The starting design is an 86-residue helical minibinder set against coenzyme PQQ synthesis protein D (PqqD) from an unclassified Chitinophaga.

Target sequence: MFSFFRKKPKSDTSSLDALAIYVNKDKYFVRVAHFMEMNYYQSTITVTDPHGPRMITMDPWPETIFLNANGKLTVREYIEETARAYNGNVPALLDKCIIEELEKLVFELRIIELTDVPNAIRPEFEKPRPGAKK

Starting binder sequence: SREEFKYFIAALIKVIKEWLDEVKDPKRRKKLKKALKKAKKLQKENADEEEDDVPEEDQKLAMKLLAIIQEVSEKNGYGSGKVTSN

Modelled complex:
């Protein structure tokens, strides 16, 4: 008979106070714009604005969010997964920063869409141009 | 890569042409026409190039052209398209 209590690993998600109250935390997010790879500068992509004659460039945080916007994760799942990469040393504002940058991409730029259910990324948005299917 | 750069230049040209269809200000139109001329020259210079490494000066020119597009977008009410972290 096994008589010892086993301790489960602690979750680091309890430090994510902004996420806990975020109204869209259980929404999935998926990119809805074409992009190109650009290996010449700090940014690695340029997004083609589907709403006007504009090319969009991003700092690393919004770029990472856009590239991970595959429709398979909720916002909460994405933030929790990101937090785990710090192995217990989660930055105090990680969740707030991700939420703020995501909100720009969804509501200001409209290059990411929020959905109530998983939403498979459309083939034309899956890979960077020129390799993406039409 | 060279293929990615060629595609990027083509995208710049498309966006510049779309702005020329909308912008009426003569000063902005002149700036866009000059940018278009430079983009087309860059496209021609890279069309038959087989070497995968793109010269740094060509990359810098392409990024200057992108900055012009983003400035025009800002001044025409679309925002620049630069997403910066606070």
């Amino acid at each position: 008979m096994f008589s010892f209590f086993r301790k489960k690993p602690k979750s680091d998600t309890s430090s994510l106070d902004a996420l806990a109250i975020y109204v869209n935390k259980d929404k999935y997010f998926v990119r809805v714009a074409h992009f190109m790879e650009m290996n010449y500068y700090q940014s690695t992509i340029t997004v083609t604005d589907p709403h006007g004659p504009r090319m969009i460039t991003m700092d690393p945080w919004p770029e990472t969010i856009f590239l991970n916007a595959n429709g398979k994760l909720t916002v909460r799942e994405y933030i929790e997964e990101t937090a785990r990469a710090y192995n217990g040393n989660v930055p105090a504002l990680l969740d707030k920063c991700i939420i703020e940058e995501l909100e720009k991409l969804v509501f200001e730029l409209r290059i990411i869409e929020l959905t109530d259910v998983p939403n498979a990324i459309r083939p034309e948005f899956e890979k960077p141009r020129p390799g993406a299917k039409k | 890569s060279r293929e990615e750069f060629k595609y990027f230049i083509a995208a710049l040209i498309k966006v510049i042409k779309e702005w020329l269809d909308e912008v009426k200000d003569p000063k902005r139109r002149k700036k866009l026409k000059k940018a278009l001329k430079k983009a087309k020259k860059l496209q021609k210079e890279n069309a038959d190039e087989e070497e995968d490494d793109v010269p740094e000066e060509d990359q810098k020119l392409a990024m200057k052209l992108l900055a012009i597009i983003q400035e025009v977008s800002e001044k025409n009410g679309y925002g620049s398209g630069k997403v910066t972290s606070n």

On the binder's first helix, Tyr7, Phe8, Ala11, Leu12, Val15 and Trp19 cover a largely nonpolar target surface that includes Met36, Met38, Pro53 and Met55. The third helix adds Met63, Leu66 and Gln70, and the binder's tail forms backbone hydrogen bonds with the target's Arg54, Thr57 and Asp59. Every structure and outcome here is a computational prediction, not a measurement. Each trial mutates the best design so far, called the parent, and is compared with it.

What happens with Gln59→Trp in the binder's third helix and Gly81→Tyr in its tail?

Prediction: The pair scores far below the parent. Gln59 lay against target Tyr40, and Gly81 paired its backbone with that of target Thr57. The mutant cannot be placed reliably on the target. Crowding by the new rings is plausible, but neither mutation can be blamed alone.

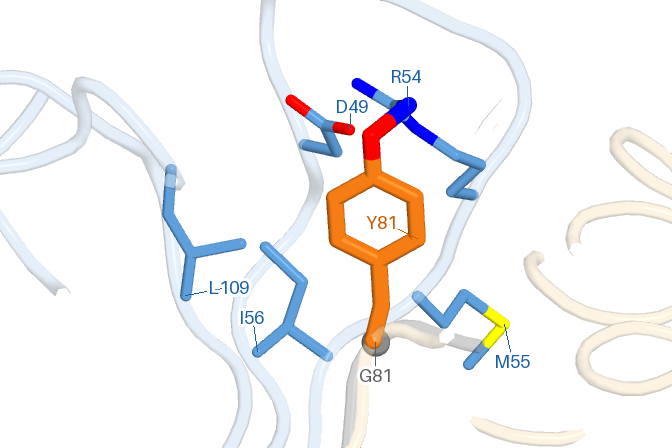
Gly81→Tyr near target Arg54, Met55 and Ile56, with the old residue gray, the new one orange and target residues blue. Dashes in these pictures mark polar contacts in a single prediction; the text counts only contacts that most of the models share.

How does the tail respond to Ser80→Met?

Prediction: The modelled interaction gets weaker. Serine only grazed target Arg54 and Met55, and methionine grazes just Arg54. Binder Ala11 gains a contact with target Met55, so the contacts do not readily explain the decline.

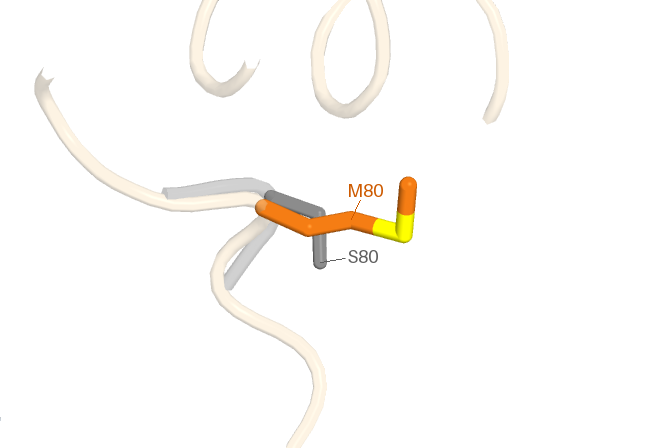
Ser80→Met, with no target residue near enough to draw.

What does reversing a charge in the second helix, Lys44→Glu, do?

Prediction: The mutant comes out about level with the parent and is not kept. Neither side chain makes lasting contact with the target, which probably explains why the charge matters little.

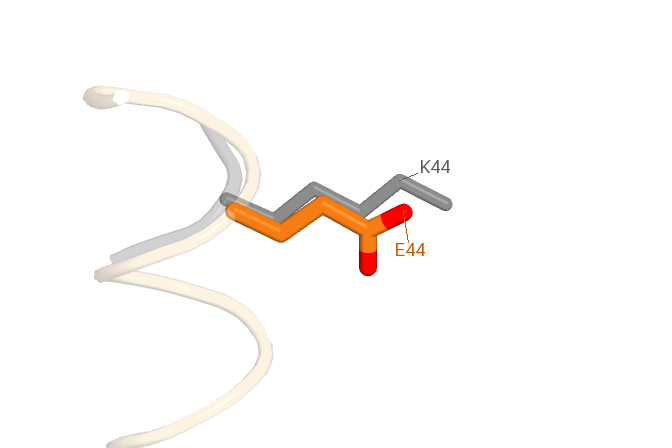
Lys44→Glu, with no target residue within drawing range.

What follows from shortening a tail side chain with Lys82→Thr?

Prediction: This mutation is computed to be unfavorable. Both residues only brush target Thr57. Elsewhere, target Tyr40 loses its contacts with binder Ser1 and Phe5 and gains one with Met63. That rearrangement or the missing positive charge may be responsible.

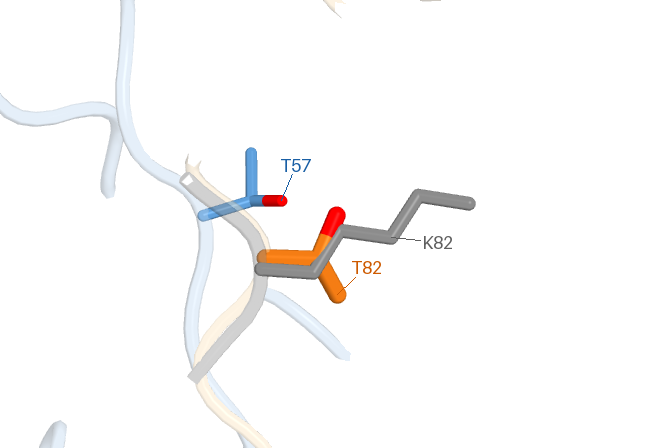
Lys82→Thr beside target Thr57.

Suppose two serines become nonpolar, with Ser73→Val in the third helix and Ser85→Ala in the tail?

Prediction: The modelled interaction is essentially unchanged, and the parent stays. Valine rests against target Arg54 as serine did. Ala85 keeps the backbone hydrogen bond to target Asp59 and adds contact with target Trp61. Binder Tyr78 gains hydrogen bonds to the target backbone while binder Ser1 and Met63 each lose a partner, and the exchange brings no net benefit.

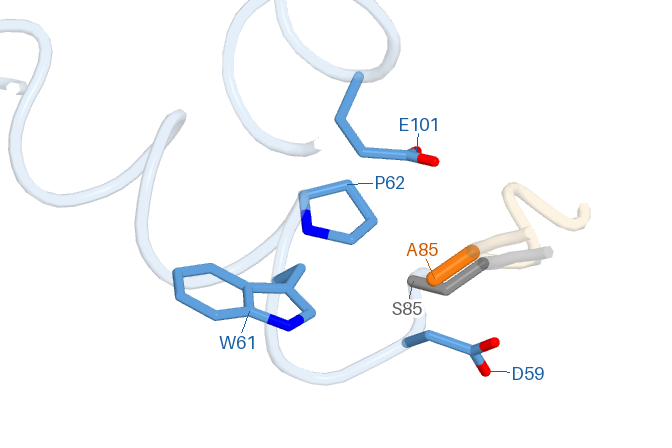
Ser85→Ala among target Asp59, Trp61, Pro62 and Glu101.

What is the effect of stiffening the tail with Ser80→Pro?

Prediction: The mutation is predicted to weaken binding. Where serine made only glancing contact, the proline's backbone accepts a hydrogen bond from target Arg54. Proline also restricts backbone geometry, which may cost more than the bond returns in this parent.

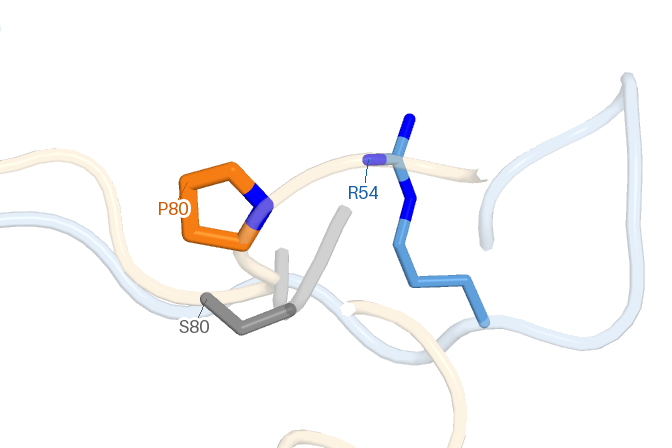
Ser80→Pro next to target Arg54.

How does the design fare with Glu4→Lys in the first helix and Lys82→Arg in the tail?

Prediction: It comes out ahead, and both mutations enter the parent. Glu4 held a negative charge close to target Glu37, whereas lysine lies against that residue and forms a salt bridge with it. Arg82 only skims target Thr57, as lysine did. Turning repulsion into attraction is the likeliest explanation, although neither mutation is tested alone.

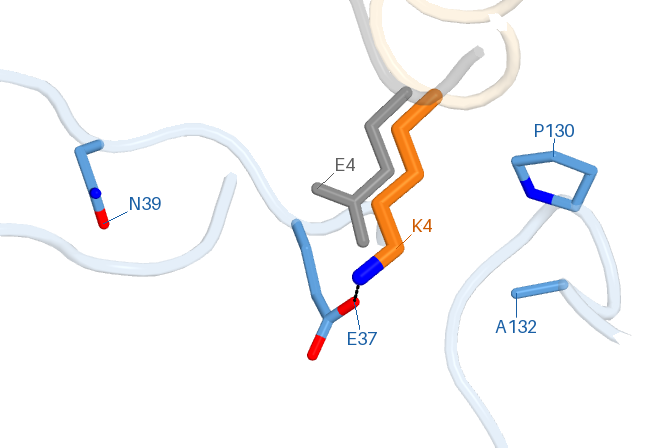
Glu4→Lys with target Glu37, Asn39 and Pro130.

What does Ser80→Pro do in this new parent?

Prediction: It scores below the parent here too. Serine's faint contacts with target Arg54 and Met55 disappear, and this time proline finds no stable partner. Binder Tyr78 settles against target Arg54, apparently without making up the difference.

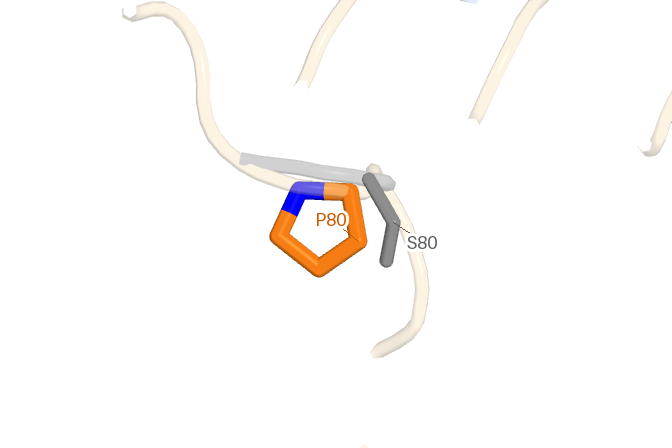
Ser80→Pro, with no target residue close enough to show.

What if two tail residues grow longer, through Ser80→Gln and Val83→Met?

Prediction: The modelled interaction gets much weaker. Gln80 stays as peripheral as serine. Met83 retains valine's backbone bonds to target Thr57 and Asp59 and its contacts with target Met58, Pro62 and Leu109, while also reaching Glu101, Lys104 and Leu105 there. Touching more residues need not mean fitting better: methionine may be too long for the pocket, or glutamine may carry the cost.

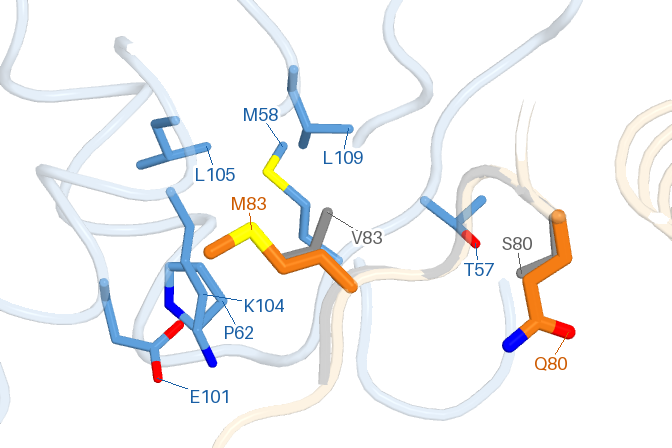
Val83→Met and Ser80→Gln, with target residues including Met58, Pro62, Leu105 and Leu109.

What comes of adding bulk to the first helix with Ala11→Val?

Prediction: There is little computed change, so alanine stays. Valine keeps the contact with target Met36 and extends to target Met55. A small nonpolar side chain suits these methionines, and the site seems to accept either size.

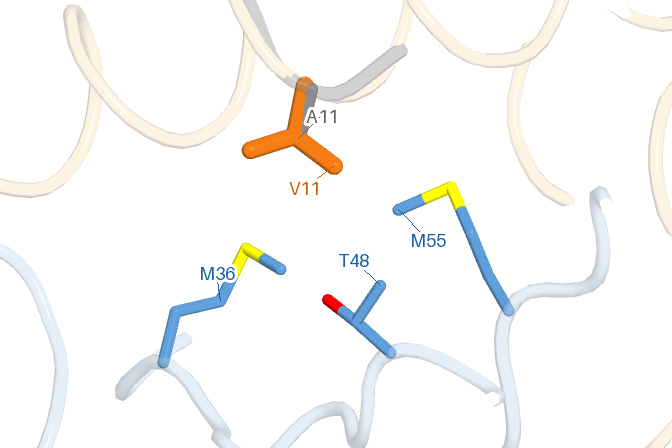
Ala11→Val near target Met36, Thr48 and Met55.

How does a shorter polar residue do in the third helix, with Gln70→Ser?

Prediction: The mutant falls behind the parent. Glutamine hydrogen-bonded to target Thr57 and to the backbone of target Met55, and serine appears too short to reach either. Binder Arg82 picks up bonds to target Ser43 and Thr57, but binder Ser73 also slips off target Arg54. As a single mutation, this gives fairly direct evidence for the value of Gln70.

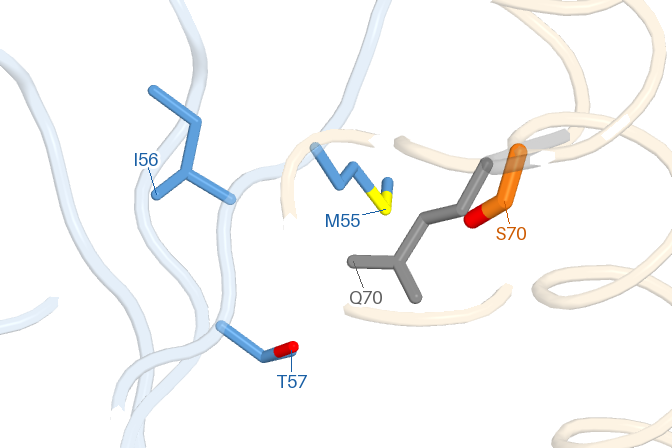
Gln70→Ser opposite target Met55, Ile56 and Thr57.

What results from pairing Phe5→Tyr in the first helix with Arg82→Met in the tail?

Prediction: The combination is computed to be strongly unfavorable. Phenylalanine leaned on target Met38, and the more polar tyrosine loses that contact. Met82 remains at the fringe of target Thr57 but has no charge. Both trials that remove the positive charge at binder position 82 fare poorly, which suggests it is useful, though here the lost ring contact could matter as much.

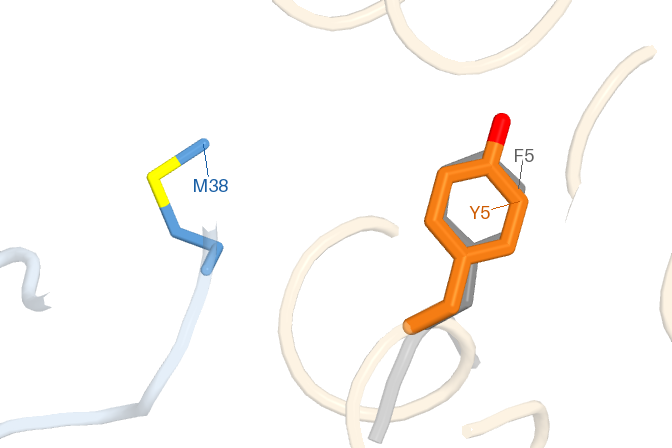
Phe5→Tyr beside target Met38.

What about introducing two aromatic rings, Glu3→Phe in the first helix and Leu66→Phe in the third?

Prediction: Together they are predicted to weaken binding greatly. Glu3 hardly reached target Pro130, while Leu66 sat against target Met55 in the middle of the interface. No dependable arrangement of the mutant complex emerges. A ring may not fit in place of Leu66, but the two mutations cannot be separated.

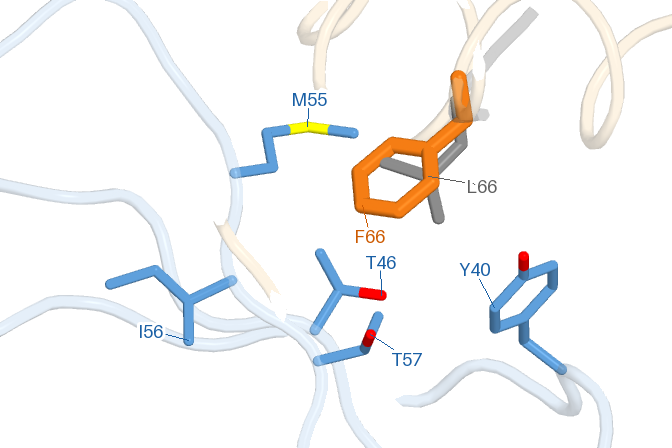
Leu66→Phe with target Tyr40, Thr46, Met55, Ile56 and Thr57.

Where do Ser73→Ala in the third helix and Val83→Leu in the tail leave the design?

Prediction: It scores about even with the parent, and neither mutation is retained. Alanine preserves the contact with target Arg54. Leucine keeps valine's backbone bonds and pocket contacts and adds target Lys104 and Leu105. The pocket seems to tolerate a slightly larger branched residue, at least in this pairing.

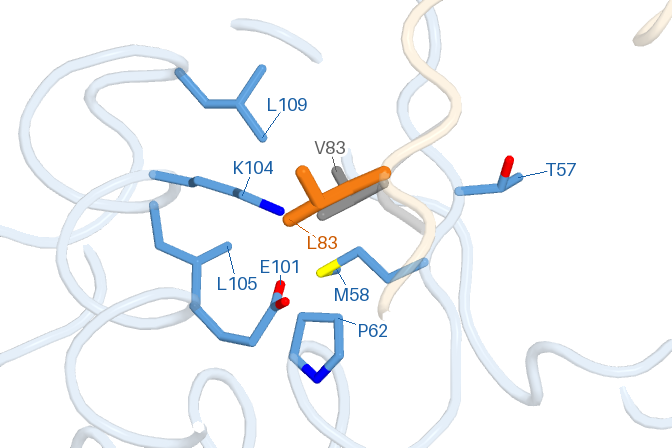
Val83→Leu amid target Met58, Pro62, Lys104, Leu105 and Leu109.

What happens when Leu12→Glu puts a charge on the first helix?

Prediction: The mutation is computed to be favorable and is carried forward. Glutamate lies against target Met55 just as leucine did, with no new salt bridge or hydrogen bond, so the contacts leave the gain unexplained. Its methylene groups may supply the nonpolar contact while its charged tip faces water.

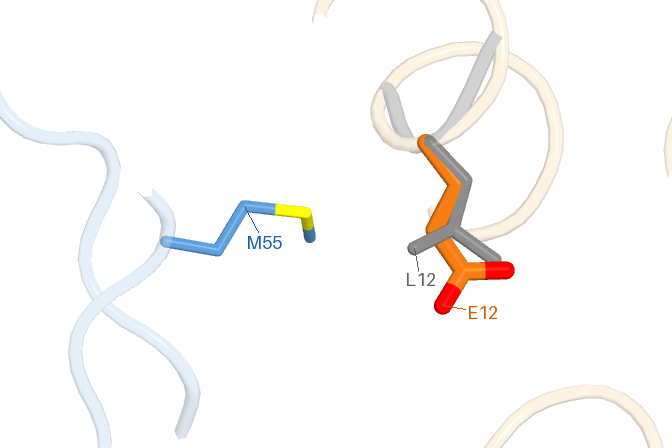
Leu12→Glu next to target Met55.

How do Trp19→Leu in the first helix and Ser80→Pro in the tail behave together?

Prediction: The modelled interaction gets stronger, and both mutations join the parent. Leucine stays against target Pro53 but cannot make tryptophan's hydrogen bond to its backbone, which binder Ser73 now supplies. Pro80 replaces serine's light contacts with a backbone bond to target Arg54. Binder Ile69 and Tyr78 gain contacts with target Met55 and Gly52 respectively, while binder Glu18 leaves Pro53. Proline alone was unfavorable in earlier parents, so the gain may come from the smaller leucine letting the third helix settle closer, or from proline acting differently in this setting.

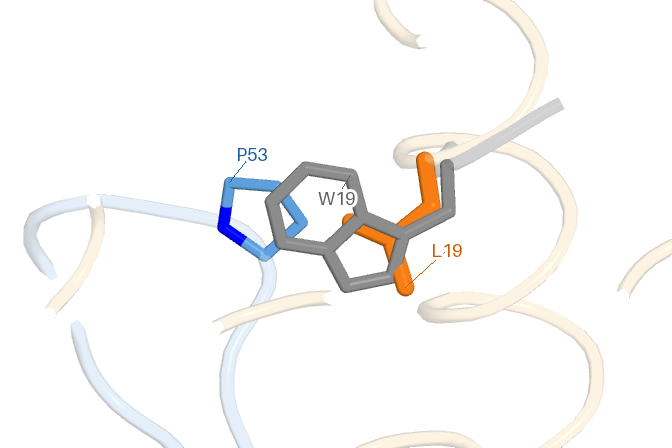
Trp19→Leu beside target Pro53.

This last design is the best overall and scores far above the start, with a confidently predicted interface. It carries Glu4→Lys, Leu12→Glu, Trp19→Leu, Ser80→Pro and Lys82→Arg.

Final binder sequence: SREKFKYFIAAEIKVIKELLDEVKDPKRRKKLKKALKKAKKLQKENADEEEDDVPEEDQKLAMKLLAIIQEVSEKNGYGPGRVTSN

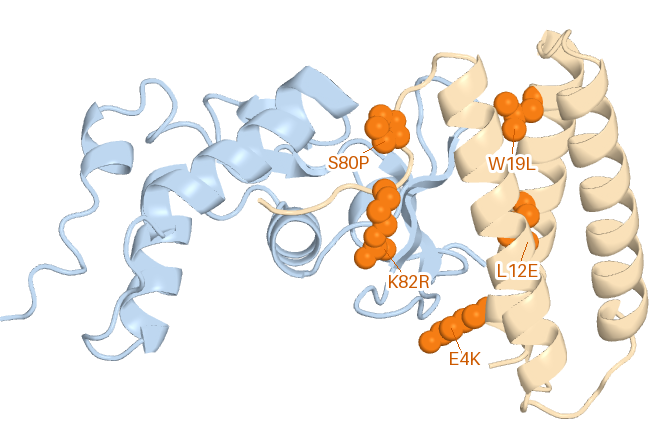
The whole final complex, with the target pale blue, the binder pale orange and side chains that differ from the start as orange spheres.

The predictions favor a binder that covers the target's Met36, Met38, Pro53 and Met55 with nonpolar side chains: aromatic rings at binder positions 5, 7 and 8, a small residue at 11, and aliphatic ones at 15, 19, 63, 66 and 69. Position 12 does better with glutamate than leucine. Around this core, they favor a positive residue at 4 facing target Glu37, and glutamine at 70, long enough to hydrogen-bond to target Thr57 and the Met55 backbone.

In the tail, the favored designs pair the backbone of Gly81 and Val83 with the target's backbone at Thr57 and Asp59, and valine or leucine at 83 suits the nearby nonpolar pocket. A positive charge at 82 appears useful, and in the final model Arg82 forms a salt bridge with target Asp59. Proline at 80 is supported only alongside Leu19 and Glu12.

The predictions argue against shortening binder Gln70, neutralizing position 82 or placing methionine at 80. Large rings at 3, 59, 66 and 81, tyrosine at 5, glutamine at 80 and methionine at 83 also call for caution, though each was tried only as part of a pair.